# Shaping a minibinder against a bacterial TPR repeat

A phenylalanine sits amid the hydrophobic side chains of this site on a bacterial tetratricopeptide repeat (TPR) protein, with charged residues to either side. All structures and outcomes here are model predictions, and experiments might show otherwise.

Target: MKTIYGIIAHTVFALTLTLSQTAAASADNTQENTGIHAAMKLYSQALPLDIDSPKRAELLDQSASILQNVIENNPESLEAHRKLMGVYLLKQDYSNGIRTMQSAITLSPEDPKLFITLAFLYEHSGAFEYAKAMLNQALALDPNQKIAKEYKIVIQQKIDALNMDQLHKGKKLMGANHGKPADTTHPPIDPK

Starting binder: DDDEDEAILLLLLRRYRRDDRRYDDDDDDDDDDDDRRRRRRRRIRESLAELIIYFANFIDPDD

Predicted structure:
């Protein structure tokens, strides 16, 4: 029956649909802000706890889970990526930290802090040459970045120490590309 | 403030650099001293944890 009843139903449906779309968009922005604040509250509760505390691990797991959900719903949120990176640092979860930083770099490829942080993750994953490459990229973006300058010295010292230790133990240097040429051939003069 | 966080991180990196050099790795087969080894591992973990906190602050874009 197409009378006042049909007109009212059509208007209510259109208004409901519009309100639902607006509420969904507002809920996404609200969920981003609420999620980040909730995750950071958990992060702050974890900070003073002993590093071996199960409670600390639980708080950091919860914080990471919230931030992962924020990023899933807001993949362009640099703030959520940086906060999640902080959580992965506290967890010492370097593989997830690397993935998080790689995503953050696609969002902000001109921020030297992201490359410096990625260098830290590579260092603690044992990938010292990758860490050095990230610090060089940070210095290409900002040649006066004090953290990158100091940290590159740290990384180079680890690389040098590892090379000296392997040379001292008589192990071959890594490949022809990275090894020193072994130019001291000592033919045994003549064993008696 | 970003400048303060950077300054603290720089100081901690310089300490990290110094401590790494002074790690005489005397863990050799001579040790009857499990307590000493345990304290050293804990000290290393706690130093890393402090550095990590300031690194996390360093990447925070806010002030």
């Amino acid at each position: 029956m197409k009378t006042i009843y049909g007109i009212i139903a059509h208007t209510v449906f259109a208004l409901t649909l519009t309100l639902s779309q607006t509420a969904a968009a507002s809920a996404d922005n609200t969920q981003e802000n609420t999620g980040i604040h909730a995750a950071m509250k958990l992060y702050s509760q974890a900070l003073p706890l002993d590093i071996d505390s199960p409670k600390r691990a639980e708080l950091l797991d919860q914080s990471a889970s919230i931030l992962q959900n924020v990023i899933e719903n807001n993949p362009e949120s640099l703030e959520a990526h940086r906060k999640l990176m902080g959580v992965y640092l506290l967890k010492q979860d370097y593989s997830n930290g690397i993935r998080t930083m790689q995503s953050a770099i696609t969002l902000s490829p001109e921020d030297p802090k992201l490359f410096i942080t990625l260098a830290f993750l590579y260092e603690h994953s044992g990938a010292f040459e990758y860490a050095k490459a990230m610090l060089n990229q940070a210095l290409a973006l900002d040649p006066n970045q004090k953290i990158a300058k100091e940290y590159k010295i740290v990384i180079q010292q680890k690389i040098d120490a590892l090379n000296m230790d392997q040379l001292h133990k008589g192990k071959k240097l890594m490949g022809a590309n990275h090894g020193k040429p072994a130019d001291t051939t000592h033919p045994p003069i003549d064993p008696k | 403030d970003d400048d303060e966080d950077e300054a603290i991180l720089l100081l901690l990196l310089r300490r990290y650099r110094r401590d790494d050099r002074r790690y005489d790795d005397d863990d050799d087969d001579d040790d009857d001293d499990d307590d000493r080894r345990r304290r050293r591992r804990r000290r290393i973990r706690e130093s890393l944890a402090e550095l990590i906190i300031y690194f996390a602050n360093f990447i925070d874009p806010d002030d």

The binder's first helix lies along target Ile147, Glu150 and Val154, while its second covers target Leu89 and that phenylalanine, Phe120. Mutations are always in the binder, and each mutant is built on and compared with the running best, initially the starting design.

## Ile59→Phe/Asp60→Gln

Q: Does Ile59→Phe/Asp60→Gln raise, lower or preserve predicted binding?

A: It lowers it, so neither mutation is kept. Ile59, ending helix 2, packs against target Arg82, Met85 and Thr117, and loop residue Asp60 pairs with target Lys83. The mutant cannot be placed reliably. Ring bulk or lost charge could be responsible.

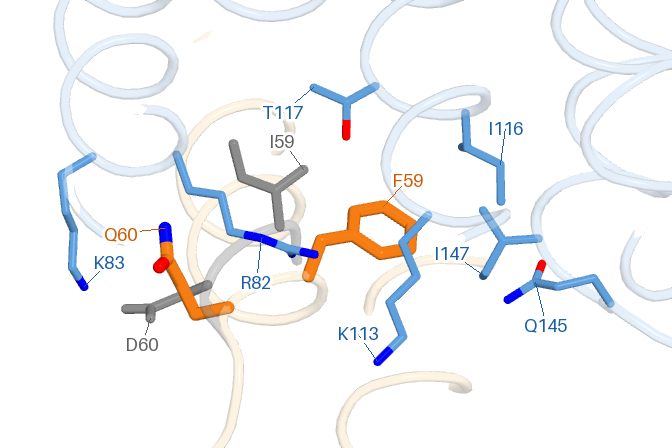
Ile59→Phe/Asp60→Gln near target Arg82, Lys83 and Thr117, with old side chains gray, new ones orange and target residues blue. Each close-up shows one of several predicted models, with close polar atoms joined by dashes; the discussion ignores those that don't recur across predictions.

## Ile52→Ser

Q: Is Ile52→Ser predicted to bind worse than the running best?

A: No, better, and it becomes the running best. In helix 2, isoleucine touches target Leu89, Leu90, Gln92 and Phe120. Serine keeps only Leu89 but hydrogen-bonds to its backbone, and binder Ile53 now reaches target Leu90. A small polar side chain may let the helix settle more snugly.

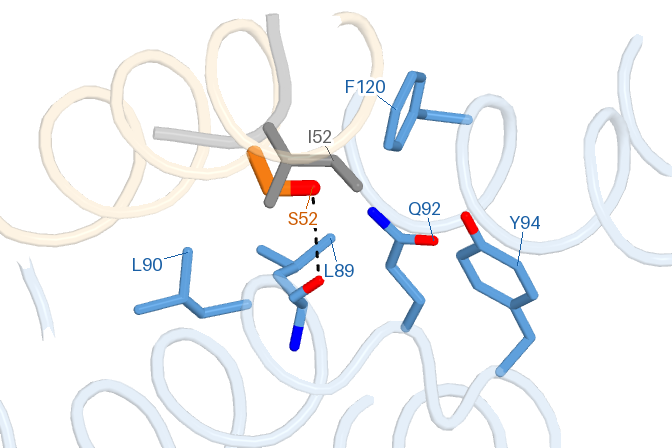
Ile52→Ser beside target Leu89, Leu90, Gln92 and Phe120.

## Phe58→Val

Q: Which way does predicted binding move with Phe58→Val?

A: Sharply downward, so Phe58 stays. Its ring, late in helix 2, rests on target Lys113, Ile116 and Ile147. No dependable binding arrangement emerges with valine, which is probably too short to span them.

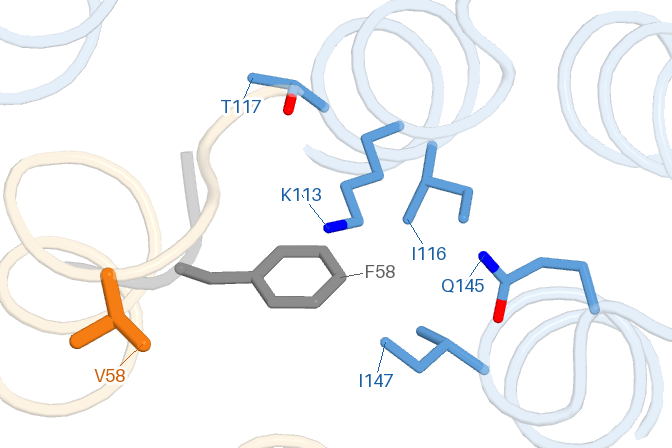
Phe58→Val near target Lys113, Ile116 and Ile147.

## Arg45→Lys/Phe55→His

Q: Is Arg45→Lys/Phe55→His better, worse or a tie in the model?

A: Far worse, and it is discarded. In helix 2, Arg45 forms a salt bridge with target Asp52, while Phe55 lies against target Ile116, Thr117 and Phe120. The mutant's placement is uncertain. Polar histidine may suit that greasy patch poorly, though lysine could share the blame.

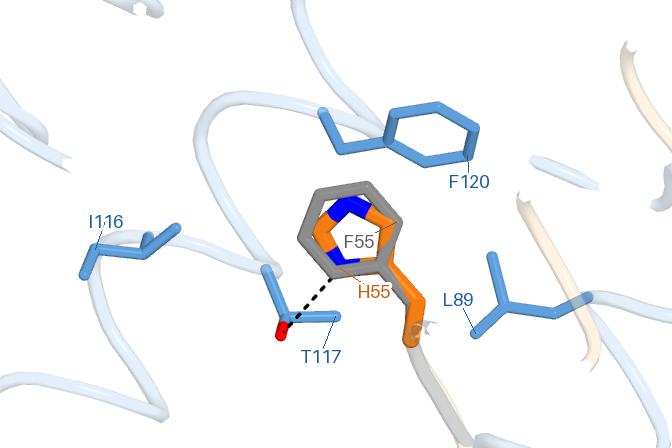
Phe55→His near target Leu89, Ile116, Thr117 and Phe120.

## Leu13→Gln

Q: Could you tell me how predicted binding shifts, if at all, with Leu13→Gln?

A: It shifts steeply downward, so leucine stays. Leu13, in helix 1, only grazes target Val154, which hardly explains why glutamine leaves no convincing complex. Perhaps the position needs to be nonpolar.

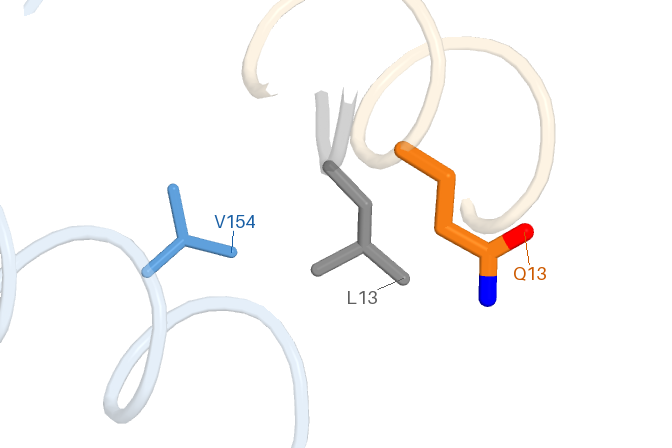
Leu13→Gln near target Val154.

## Leu13→Met/Phe58→Trp

Q: Does Leu13→Met/Phe58→Trp raise, lower or preserve predicted binding?

A: It raises it, and both mutations carry forward. Flexible, nonpolar methionine reaches target Ile147 and Tyr151, which leucine misses in the previous design. Tryptophan retains the ring's contacts with target Lys113, Ile116 and Ile147 and adds a backbone hydrogen bond to Lys113. Either or both could supply the gain.

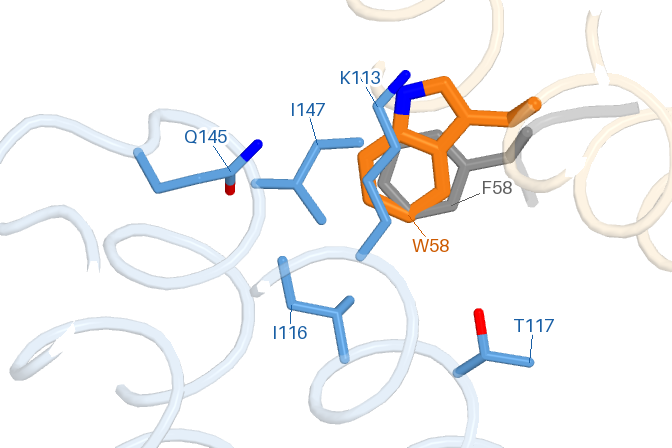
Phe58→Trp beside target Lys113, Ile116 and Ile147.

## Arg17→Leu/Trp58→Glu

Q: Is Arg17→Leu/Trp58→Glu predicted to bind worse than the running best?

A: Yes, much worse, and it is dropped. In helix 1, Leu17 touches target Tyr151 and Val154 but gives up arginine's salt bridge to target Glu123. Glu58 holds none of tryptophan's contacts, and the binder shifts. Losing the ring plausibly matters, as with valine, but it is not the only change.

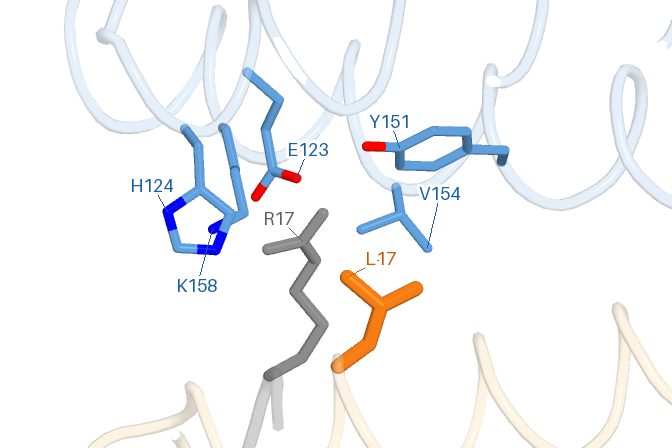
Arg17→Leu near target Glu123, Tyr151 and Val154.

## Arg14→Lys/Glu46→Val

Q: Which way does predicted binding move with Arg14→Lys/Glu46→Val?

A: Downward, so both are rejected. Lys14, in helix 1, keeps arginine's salt bridge to target Glu150 but not its packing there, and binder Met13 loses target Ile147. Val46, in helix 2, still touches target Ile51 and removes a negative charge near target Asp50. That relief, if it helps, is evidently not enough.

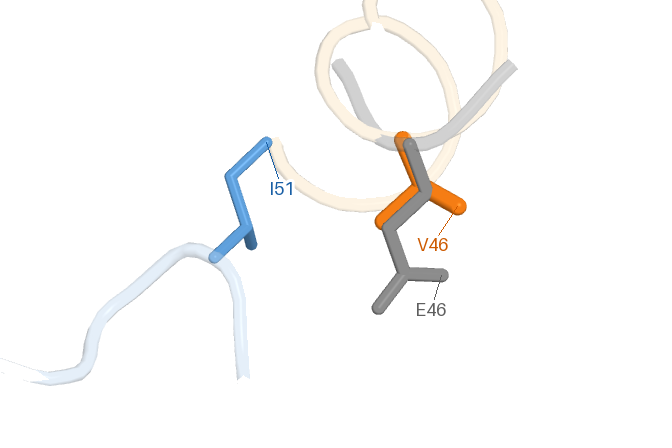
Glu46→Val beside target Ile51.

## Asp60→Gln

Q: Is Asp60→Gln better, worse or a tie in the model?

A: A tie, so the running best stands. Glutamine trades the salt bridge with target Lys83 for a hydrogen bond to the backbone of target Arg82, still touching both. The charge seems dispensable, which points to Phe59 in the first mutant, although the binder has since changed.

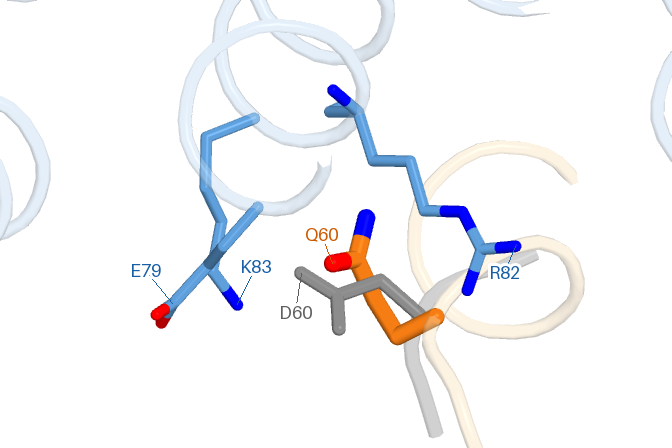
Asp60→Gln near target Glu79, Arg82 and Lys83.

## Ile59→Leu/Asp60→Asn

Q: Could you tell me how predicted binding shifts, if at all, with Ile59→Leu/Asp60→Asn?

A: It shifts upward, giving a new running best. Leu59 keeps target Met85 and packs on Arg82, leaving Lys113 and Thr117. Asn60, like glutamine, swaps the salt bridge for a bond to Arg82's backbone. Binder Phe55 also gains target Leu89, suggesting a better-seated helix, though the credit cannot be divided.

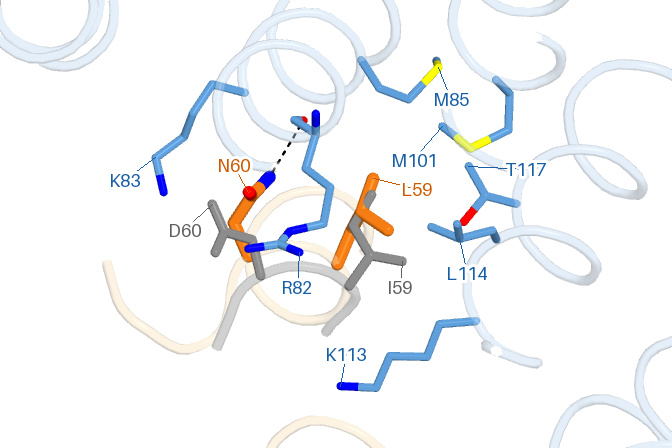
Ile59→Leu/Asp60→Asn near target Arg82, Lys83, Met85 and Thr117.

## Glu46→Val/Leu48→Met

Q: Does Glu46→Val/Leu48→Met raise, lower or preserve predicted binding?

A: It lowers it, and neither is kept. Val46 loses glutamate's faint touch on target Ile51. Nearby in helix 2, Leu48 contacts target Gln92 and His124, whereas methionine holds only His124. Binder Arg45 also loses its salt bridge to target Asp52, so this end of the helix may be loosening.

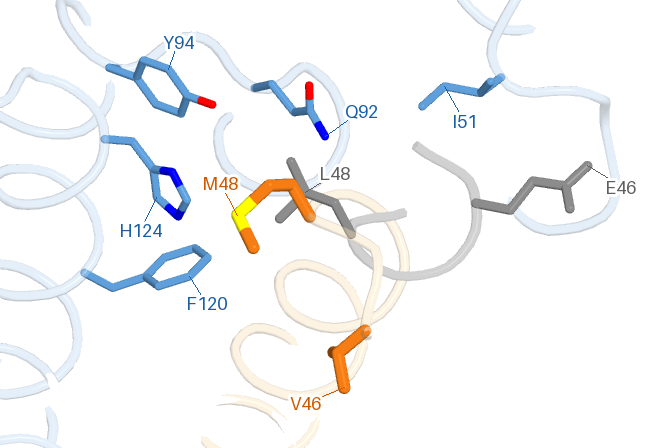
Glu46→Val/Leu48→Met near target Ile51, Gln92 and His124.

## Arg14→Lys/Leu59→Lys

Q: Is Arg14→Lys/Leu59→Lys predicted to bind worse than the running best?

A: Yes, far worse, and it is discarded. The binder shifts, with Lys14 losing target Glu150 entirely. Lys59 still touches target Arg82 and gains a backbone hydrogen bond to target Lys113, but leaves Met85. A positive charge between two basic residues is a plausible liability, though Lys14 may contribute.

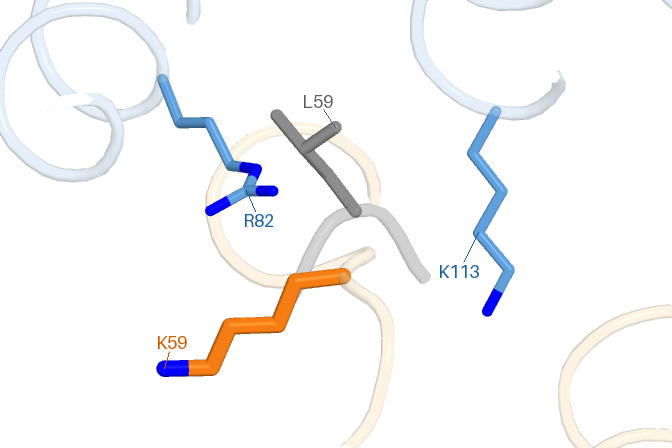
Leu59→Lys near target Arg82 and Lys113, with the old binder laid onto the new pose.

## Leu11→Ala/Ala56→Gly

Q: Which way does predicted binding move with Leu11→Ala/Ala56→Gly?

A: It stays about flat, and the running best remains. Position 11, in helix 1, has no lasting target contact either way. In helix 2, Ala56 sits against target Gly86, while glycine merely brushes Gly86 and Leu89. The lost methyl group apparently contributes little.

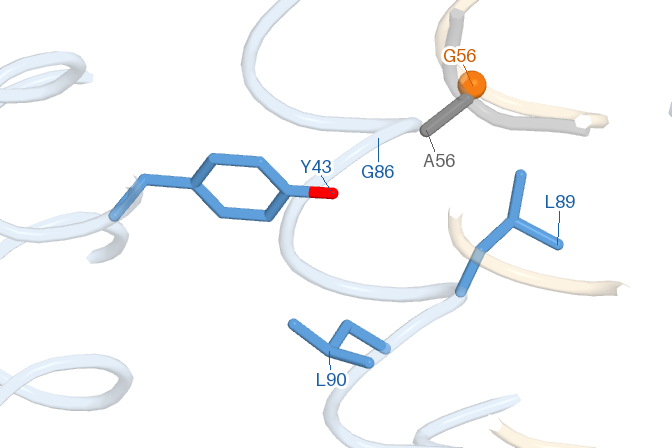
Ala56→Gly near target Gly86 and Leu89.

## Arg17→Glu/Phe55→Leu

Q: Is Arg17→Glu/Phe55→Leu better, worse or a tie in the model?

A: A tie, so it is not adopted. Glu17 replaces a salt bridge to target Glu150 with one to target Lys158, despite the like charge of target Glu123 nearby. Leu55 keeps target Leu89 and Phe120 but loses Ile116 and Thr117. Nonpolar character may matter more than a ring here, unless the mutations offset each other.

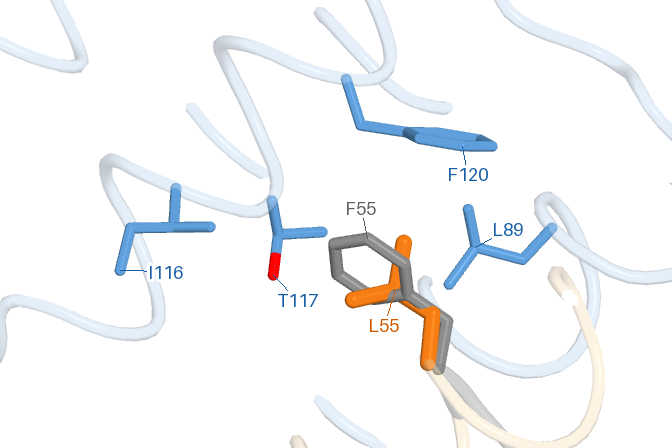
Phe55→Leu near target Leu89, Ile116, Thr117 and Phe120.

## Glu6→Ser/Leu48→Gln

Q: Could you tell me how predicted binding shifts, if at all, with Glu6→Ser/Leu48→Gln?

A: It shifts far downward, and both are rejected. Early in helix 1, Glu6 hydrogen-bonds to target Gln145 and lies against Ile147; the shorter serine holds neither. Gln48 retains target His124 but loses Gln92. Binder residues 13, 14 and 17 also shed contacts, suggesting that helix 1 loses its footing.

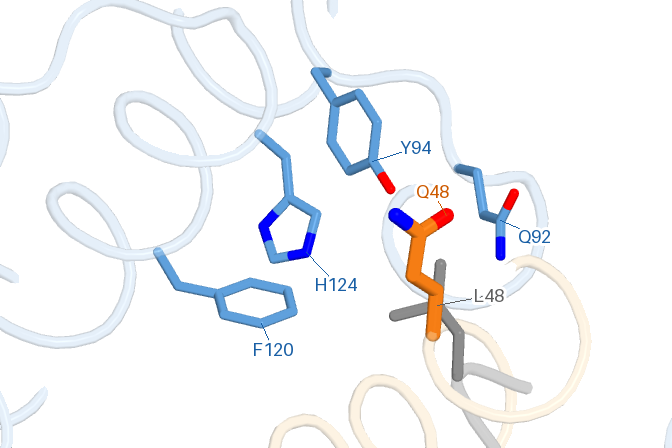
Leu48→Gln near target Gln92, Phe120 and His124.

## Asp3→Glu

Q: Does Asp3→Glu raise, lower or preserve predicted binding?

A: It roughly preserves it, and Asp3 stays. Neither acid makes a persistent target contact from the start of helix 1, so the extra length probably has nothing to act on.

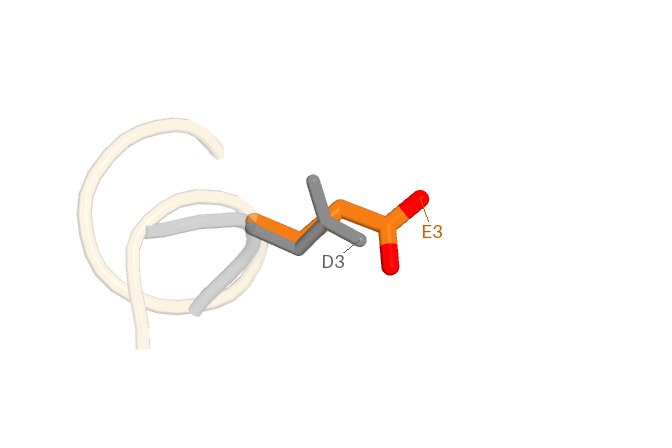
Asp3→Glu, with no target residue close enough to draw.

## What this target wants

The best design carries Leu13→Met/Ile52→Ser/Phe58→Trp/Ile59→Leu/Asp60→Asn. It is predicted to bind far better than the start, with a confidently modelled interface.

Final binder: DDDEDEAILLLLMRRYRRDDRRYDDDDDDDDDDDDRRRRRRRRIRESLAELSIYFANWLNPDD

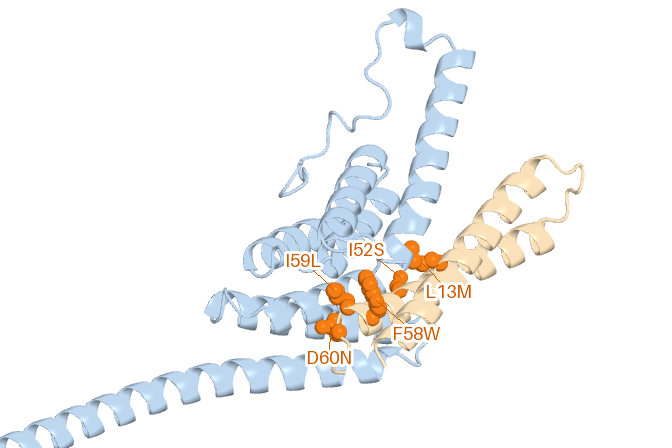
The final complex, with the target pale blue, the binder pale orange and side chains that differ from the start as orange spheres.

The predictions favor a hydrophobic center: a large aromatic at binder position 58 against target Lys113, Ile116 and Ile147, phenylalanine or leucine at 55 against target Phe120, methionine at 13 by target Tyr151, and leucine at 59 by target Met85. Serine at 52 and asparagine at 60 add hydrogen bonds to the target backbone.

Around that center, they favor keeping binder Glu6, Arg14, Arg45, Glu46 and Leu48, although these were changed only in pairs. Binder positions 3 and 11 look tolerant, and 17 may accept either charge.

The clearest things to avoid, by these predictions, are valine at binder position 58 and glutamine at 13. Histidine at 55, glutamate at 58 and phenylalanine or lysine at 59 are also suspect, each appearing only alongside another mutation.